# Tuning an antibody against a phytoplasma DUF4065 protein

The target is a DUF4065 domain-containing protein from Candidatus Phytoplasma pruni.

Target sequence: MSHHQNNSPYEQCVLDHLSQHDPGLIQSTFYLLKTAQEQNILDITNLKLQKLVYYSHIHHLVKTKQKEAIINSSIEAWPYGPVIPKLYFLFIGYQTQPIRIDFSQINFQIDVKPSLQTSIKYILKKYGSWSSVQLTDKSHTEDPWINAWRLNQRFEERIIPQNNIYEYYRQNKL

Starting antibody Fv, with heavy (HC) and light (LC) chains each numbered sequentially: VH: QVQLVQSGPEVKKPGTSMKISCKASGFTFKLDAIQWVRQARGQRLEWIGWILVKNGVTNYAQKFQERVTITRDMSTSTAYMELSSLRSEDTAVYYCAAHRLRYGGFFYWGQGTLVTVSS VL: DIQMTQSPSSLSASVGDRVTITCRASQSVYYALNWYQQKPGRAPKLLIYAADYLESGVPSRFSGSGSGTDFTLTISSLQPEDFATYYCQQLIYFTSTFGQGTKLEIK

Here is the predicted structure of the unmutated complex.
Amino acid sequence: MSHHQNNSPYEQCVLDHLSQHDPGLIQSTFYLLKTAQEQNILDITNLKLQKLVYYSHIHHLVKTKQKEAIINSSIEAWPYGPVIPKLYFLFIGYQTQPIRIDFSQINFQIDVKPSLQTSIKYILKKYGSWSSVQLTDKSHTEDPWINAWRLNQRFEERIIPQNNIYEYYRQNKL
Amino acid sequence: QVQLVQSGPEVKKPGTSMKISCKASGFTFKLDAIQWVRQARGQRLEWIGWILVKNGVTNYAQKFQERVTITRDMSTSTAYMELSSLRSEDTAVYYCAAHRLRYGGFFYWGQGTLVTVSS
Amino acid sequence: DIQMTQSPSSLSASVGDRVTITCRASQSVYYALNWYQQKPGRAPKLLIYAADYLESGVPSRFSGSGSGTDFTLTISSLQPEDFATYYCQQLIYFTSTFGQGTKLEIK
């Protein structure tokens, strides 16, 4: 079984841009991947990552009553659930294969505050063993995705509004 | 509407390379990617790869990874697909197609380019 | 690789018939499934994207349904111009696999 090291010039360019403009997303993503690797969760594909980061964001957003968000980038409804497009394109070279990161090659420090660490660890404990299919199917039953997927016209982006996420999941806790 | 016009048919000998152009009416306004697909006579459509028009990033099907190069020229709104080390089984009609990555299919296709590989 | 299997491989029908064509994926592709029509000597034409969305300019007699692994293309009342080969396509992770095609012939 082969795996892909995510160091292409394009992937590095996207990483540099996100680190400048949405550092919370990058920090939480790499913390999640590192923590998952340490826990021997080795099946995190791009699609599974999208769901775990999405749910980690939700848990944190609800826990802090919207005072602290970790995702400033747009979240969209795609055919395979909620997706953060900039994060998706960062890992597009892995296609369907699990993401493998050599953390000794990372040129930035992973520094995540304790409250966010707690949310990421909670989500990994509860959902880390779920397949991409299970996570995607779950997201397809939840109003933020359903409303964005069904309300949009053709050729429009299907943005999932952050407030719709908060309002749904404060009443439908993870 | 996006229009895609491909270069004309080619006859090639085994072991050589071929390069097909695909000129679009405009890259950045109405599409995210140019996709490449081929179809041998009587066979199913076979995906080759794509290029993102904004930044030139490519992704190739594993079957073609070692032999295909997809490029684009933003100034002429033209994508190119080059296939090296041609074999007789590479004889096919080659299509380019326009794609919006997030939620669409291949919504517009070029007219196709027949490439014949014969000794 | 995700395998896409269409059924039937060919079909004979009359104008006015309701036609269904199925497509099965070897693993879930969620809603990331497209349908194309191809006439001899012509490039394929997109009919349905994201399982059930009708492409602009495509007649309303065409519809798609399904999610996950099992999908259906329906033509509610077959017209003379609908005799063609139909392909499904999965497009998850922006890699692609096409079905083997279903040839729809006039009876």

Every structure and binding outcome here comes from prediction rather than measurement.

## Trial 1: HC Tyr103 to Leu

Changing HC Tyr103 to Leu, in CDR-H3, gives a predicted loss. The tyrosine lies against target Phe155 and Glu156 and hydrogen-bonds to their backbone. Leucine keeps only the Phe155 contact, and a backbone hydrogen bond between LC Tyr31 and target Pro79 also disappears. This target loop seems to favor a side chain that combines a broad surface with a polar group.

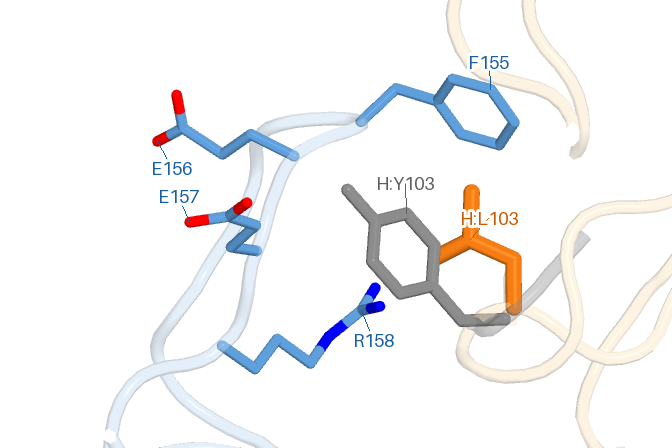
HC Tyr103 (old, gray) to Leu (new, orange), with target Phe155, Glu156, Glu157 and Arg158 in blue. Each close-up shows one of several predicted models, with close polar atoms joined by dashes; the text goes by what most predictions agree on, which may be fewer bonds.

## Trial 2: HC Asn55 to Tyr

With HC Asn55 to Tyr, in CDR-H2, the antibody is expected to be a stronger binder. Both residues touch Tyr10 on a target helix, but an aromatic ring probably makes a better partner for it than a small amide. The gain comes despite losing the backbone bond from LC Tyr31 to target Pro79. This design becomes the baseline.

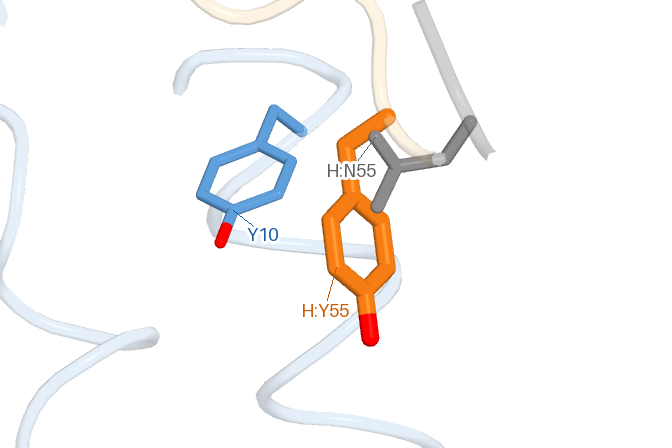
HC Asn55 to Tyr, beside target Tyr10.

## Trial 3: LC Ala50 to Val

LC Ala50 to Val, in CDR-L2, is predicted to be harmful. Alanine rests against target Trp149, whereas valine touches target Pro79 instead. HC Arg102 also loses its close fit with target Glu76, and HC Tyr103 its hydrogen bond to the target Glu156 backbone. The branched side chain may be too bulky here, nudging CDR-H3 out of position.

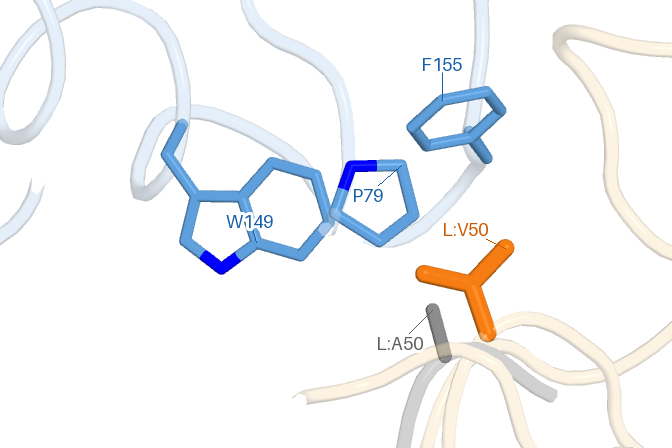
LC Ala50 to Val, with target Pro79, Trp149 and Phe155.

## Trial 4: LC Thr95 to Tyr

Replacing LC Thr95 with Tyr, in CDR-L3, leaves predicted binding about the same. Threonine has no lasting contact with the target, while the longer tyrosine reaches target Thr96. Touching that small loop residue apparently adds little, and the baseline keeps threonine.

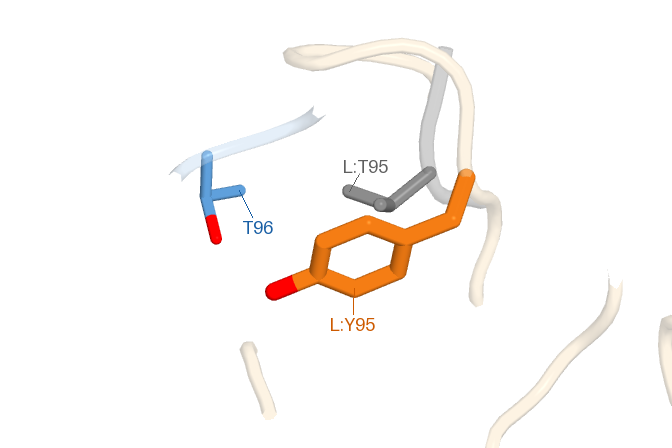
LC Thr95 to Tyr, near target Thr96.

## Trial 5: HC Arg102 to Lys

After HC Arg102 to Lys, in CDR-H3, the antibody is less likely to bind, by the model. Arginine touches target Glu76, Trp78 and Glu157, forming a salt bridge with Glu76. Lysine stays against Trp78 but pairs its charge with Glu157 instead. Positive charge alone seems insufficient: arginine's longer reach and flat guanidinium group may fit better among these acidic and aromatic neighbors.

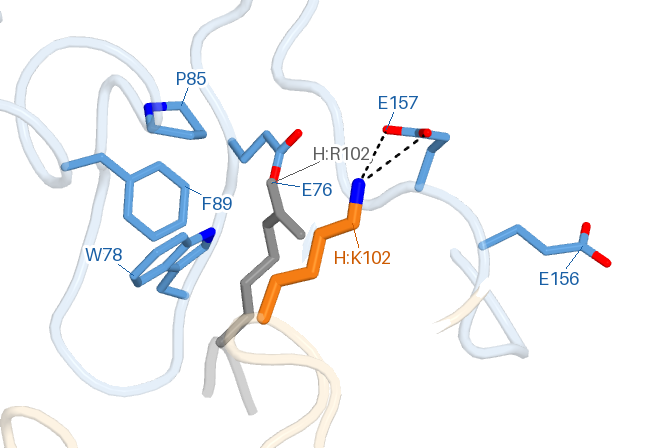
HC Arg102 to Lys, with target Glu76, Trp78 and Glu157.

## Trial 6: LC Ala32 to Met

A predicted loss follows LC Ala32 to Met, in CDR-L1. Alanine sits against target Tyr80, and methionine extends to target Pro79 as well. However, neighboring LC Tyr31 loses its own contact with Pro79, and HC Tyr103 no longer lies against target Glu156. The longer side chain probably crowds a spot that is already well filled.

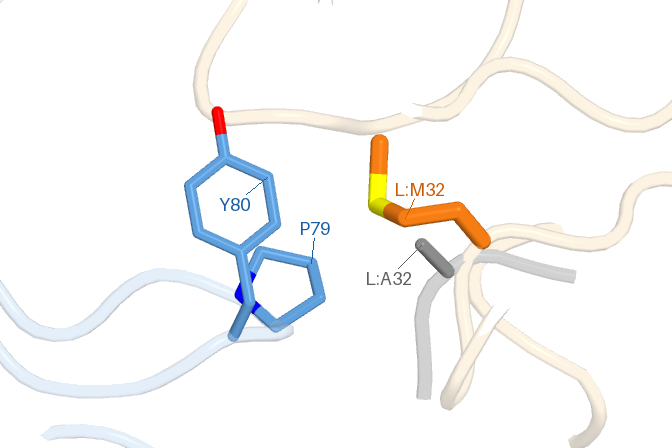
LC Ala32 to Met, beside target Pro79 and Tyr80.

## Trial 7: HC Arg102 to Ile

HC Arg102 to Ile brings a large predicted loss. The model finds no reliable binding arrangement, so the new contacts cannot be read. Isoleucine is short and uncharged, and cannot replace arginine's salt bridge to target Glu76. Together with the milder loss from lysine, this suggests that both charge and shape matter here.

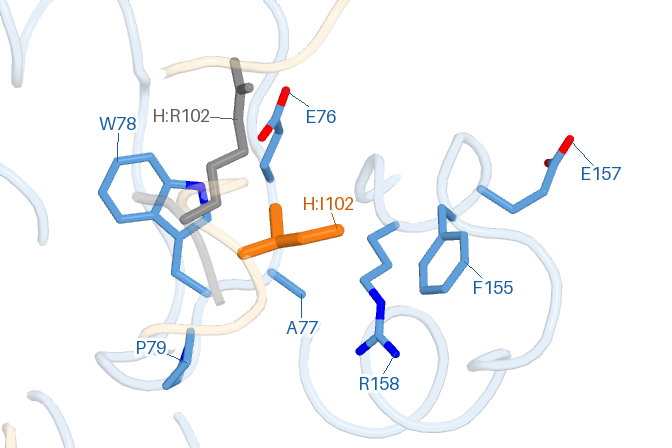
HC Arg102 to Ile, with target Glu76, Trp78 and Glu157.

## Trial 8: LC Leu91 to Gly

LC Leu91 to Gly, in CDR-L3, is predicted to be harmless, but no improvement. Neither residue consistently touches the target. The backbone bond between LC Tyr31 and target Pro79 returns without evident benefit, suggesting that it is not decisive. The baseline keeps leucine.

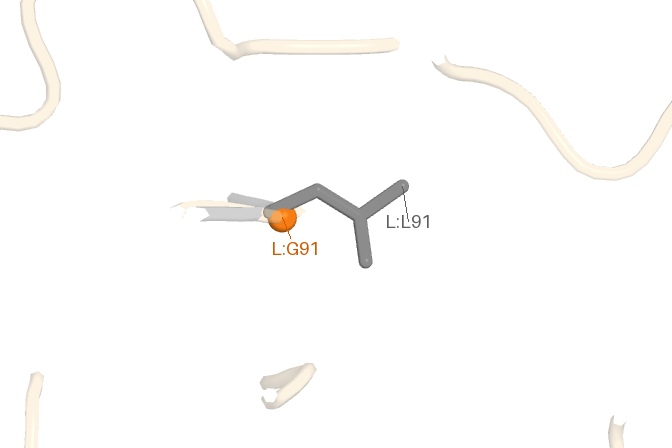
LC Leu91 to Gly, with no target residue close enough to show.

## Trial 9: LC Tyr30 to Thr

Swapping LC Tyr30 for Thr, in CDR-L1, yields what is expected to be a weaker binder. Tyrosine nestles among target Leu47, Tyr80, Val133, Thr136 and His140, while threonine reaches only Thr136.

The heavy chain's contacts shift too. It gains new ones with target Trp78, Phe89 and Gln95, but HC Trp50 leaves target Ile92, HC Val57 leaves target Tyr10, and HC Asn59 loses its hydrogen bond to target Gln95. Underfilling the pocket may change how the whole antibody sits.

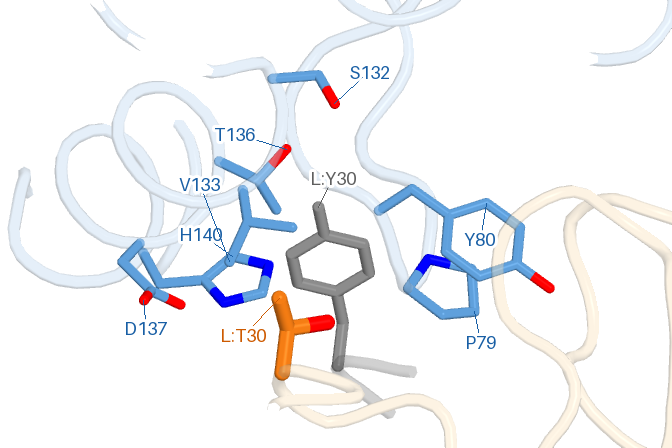
LC Tyr30 to Thr, with target Tyr80, Val133, Thr136 and His140.

## Trial 10: LC Tyr30 to Asn

With LC Tyr30 to Asn, the antibody is far less likely to bind, by the model. Asparagine likewise touches only target Thr136, and LC Tyr31 no longer rests against target Pro79 and Trp145. HC Tyr55 gains contact with target Phe89 and LC Leu91 a backbone hydrogen bond to target Tyr80, but these do not compensate. Small polar residues seem poorly suited to this largely hydrophobic pocket.

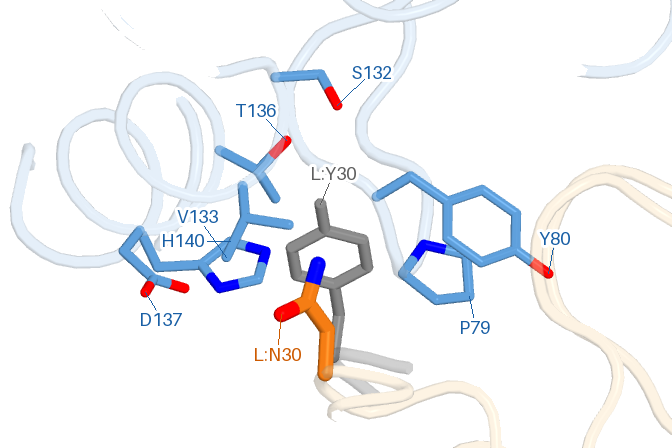
LC Tyr30 to Asn, with target Pro79, Tyr80, Thr136 and His140.

## Trial 11: LC Tyr93 to Arg

LC Tyr93 to Arg, in CDR-L3, is predicted to be very harmful. Tyrosine lies against target Leu47, Gln95 and Thr96, but with arginine the model cannot place the antibody with any certainty. A flexible, charged side chain is plausibly a poor substitute for a ring on this uncharged patch.

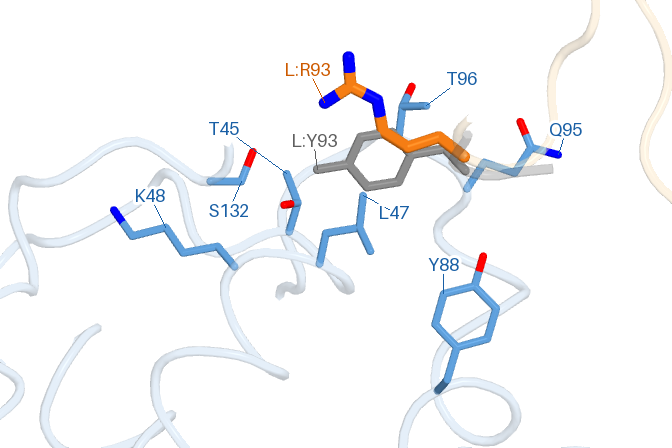
LC Tyr93 to Arg, with target Leu47, Lys48, Gln95 and Thr96.

## Trial 12: LC Tyr30 to Phe

Changing LC Tyr30 to Phe gives a predicted gain. Phenylalanine keeps the contacts with target Leu47, Tyr80, Val133, Thr136 and His140, though HC Tyr103 loses its close fit with target Glu156. Set beside threonine and asparagine, this points to the ring as the useful feature. The hydroxyl may cost more to bury than it gives back. Phe30 joins HC Tyr55 in the baseline.

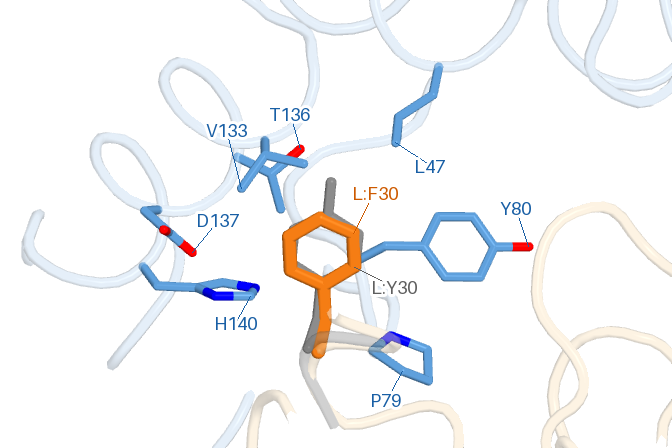
LC Tyr30 to Phe, with target Leu47, Tyr80, Val133, Thr136 and His140.

## Trial 13: HC Leu31 to Lys

HC Leu31 to Lys, in CDR-H1, is predicted to be helpful. Neither residue holds a contact with the target, and the changes all appear elsewhere. HC Arg100 picks up target Phe155, HC Tyr103 picks up target Pro79, and LC Phe94 trades target Ile92 for Phe89. The effect may be indirect, and the contacts do not explain how it arises. Lys31 is carried into the baseline.

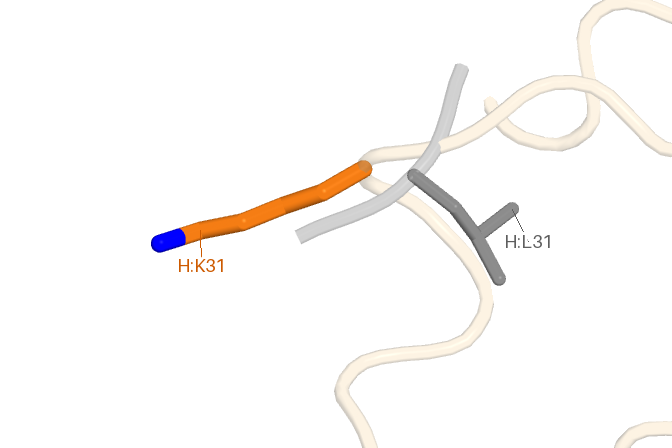
HC Leu31 to Lys, with no target residue close enough to show.

## Trial 14: LC Tyr53 to Arg

Predicted binding is essentially unchanged by LC Tyr53 to Arg, in CDR-L2. Both residues lie against target Trp149 and hydrogen-bond to its backbone, which may explain the tolerance. Yet tyrosine's contact with target Arg158 gives way to neighboring positive charges, and LC Asp52 loses its salt bridge to target Arg150. Neither drawback shows in the outcome, and tyrosine stays.

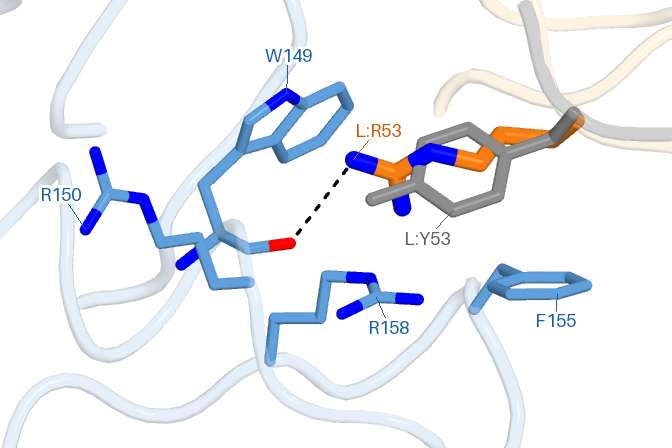
LC Tyr53 to Arg, with target Trp149, Arg150 and Arg158.

## Trial 15: LC Tyr93 to Phe

LC Tyr93 to Phe is predicted to be neutral. Phenylalanine retains target Leu47, Gln95 and Thr96 and adds Asn46 and Tyr88, while LC Phe94 regains target Ile92. The ring appears to be enough, but unlike at LC position 30, removing the hydroxyl brings no advantage. The baseline keeps tyrosine.

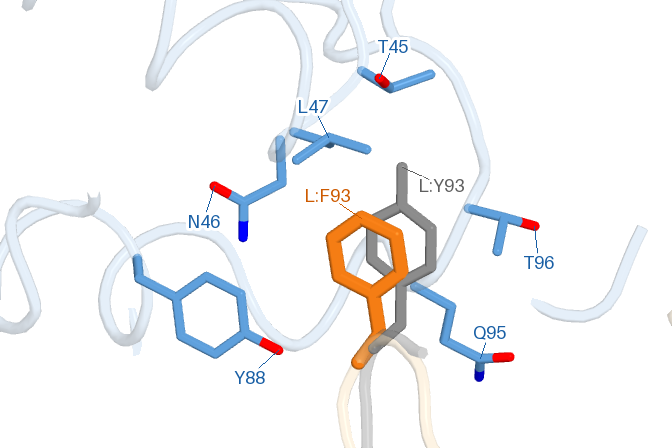
LC Tyr93 to Phe, with target Asn46, Leu47, Tyr88, Gln95 and Thr96.

## Trial 16: LC Tyr93 to Arg

Repeated on the baseline that now carries LC Phe30 and HC Lys31, LC Tyr93 to Arg again produces a large predicted loss. This time arginine can be placed, touching target Leu47 and Thr96 but missing Gln95. LC Tyr31 also loses its backbone bond to target Pro79. These modest changes do not fully explain so steep a drop, but the results at this position agree on a preference for an aromatic ring.

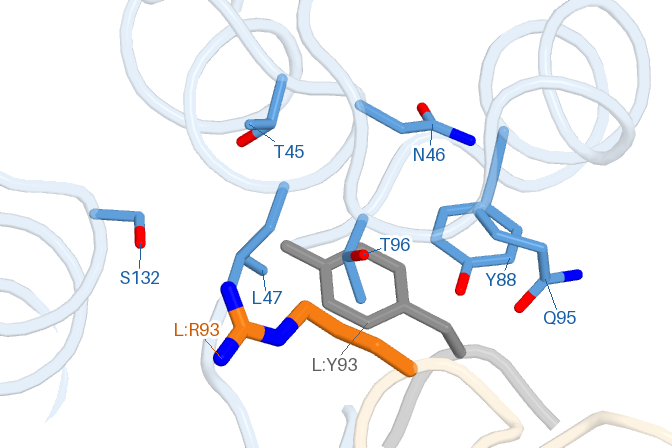
LC Tyr93 to Arg, with target Leu47, Tyr88, Gln95 and Thr96.

## What the predictions favor

The best design is the one from trial 13, combining HC Asn55 to Tyr, LC Tyr30 to Phe and HC Leu31 to Lys. It is expected to be a much stronger binder than the starting antibody, and the model is confident in its interface.

Final sequence: VH: QVQLVQSGPEVKKPGTSMKISCKASGFTFKKDAIQWVRQARGQRLEWIGWILVKYGVTNYAQKFQERVTITRDMSTSTAYMELSSLRSEDTAVYYCAAHRLRYGGFFYWGQGTLVTVSS VL: DIQMTQSPSSLSASVGDRVTITCRASQSVFYALNWYQQKPGRAPKLLIYAADYLESGVPSRFSGSGSGTDFTLTISSLQPEDFATYYCQQLIYFTSTFGQGTKLEIK

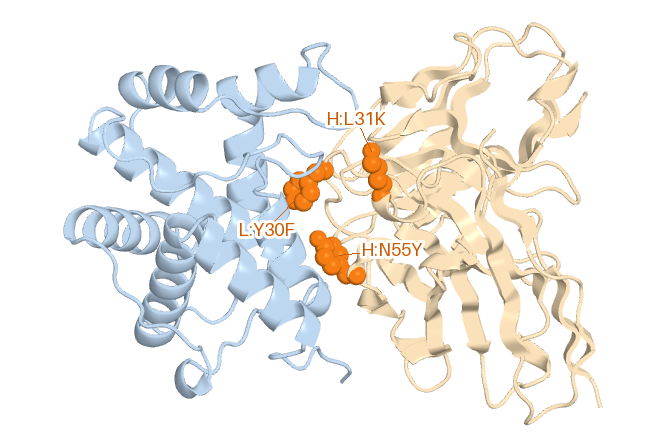
The final complex, with the target pale blue, the antibody pale orange and the side chains that differ from the start as orange spheres.

The predictions favor aromatic rings at the main contact points. LC position 30 does best with Phe in the pocket around target Leu47, Tyr80 and Val133. LC position 93 takes Tyr or Phe beside target Leu47 and Gln95, and HC position 55 prefers Tyr to Asn against target Tyr10.

In CDR-H3, the model favors Arg102 for its salt bridge to target Glu76, and Tyr103 for covering target Phe155 while hydrogen-bonding to its backbone. LC positions 32 and 50 do best as small alanines, next to target Tyr80 and Trp149 respectively. Lys is preferred to Leu at HC position 31 for reasons that remain unclear, while LC positions 53, 91 and 95 tolerate the mutations tried.

The changes to avoid, by these predictions, are small polar residues at LC position 30, arginine at LC position 93, extra bulk at LC positions 32 and 50, and shorter substitutes for HC Arg102 or Tyr103.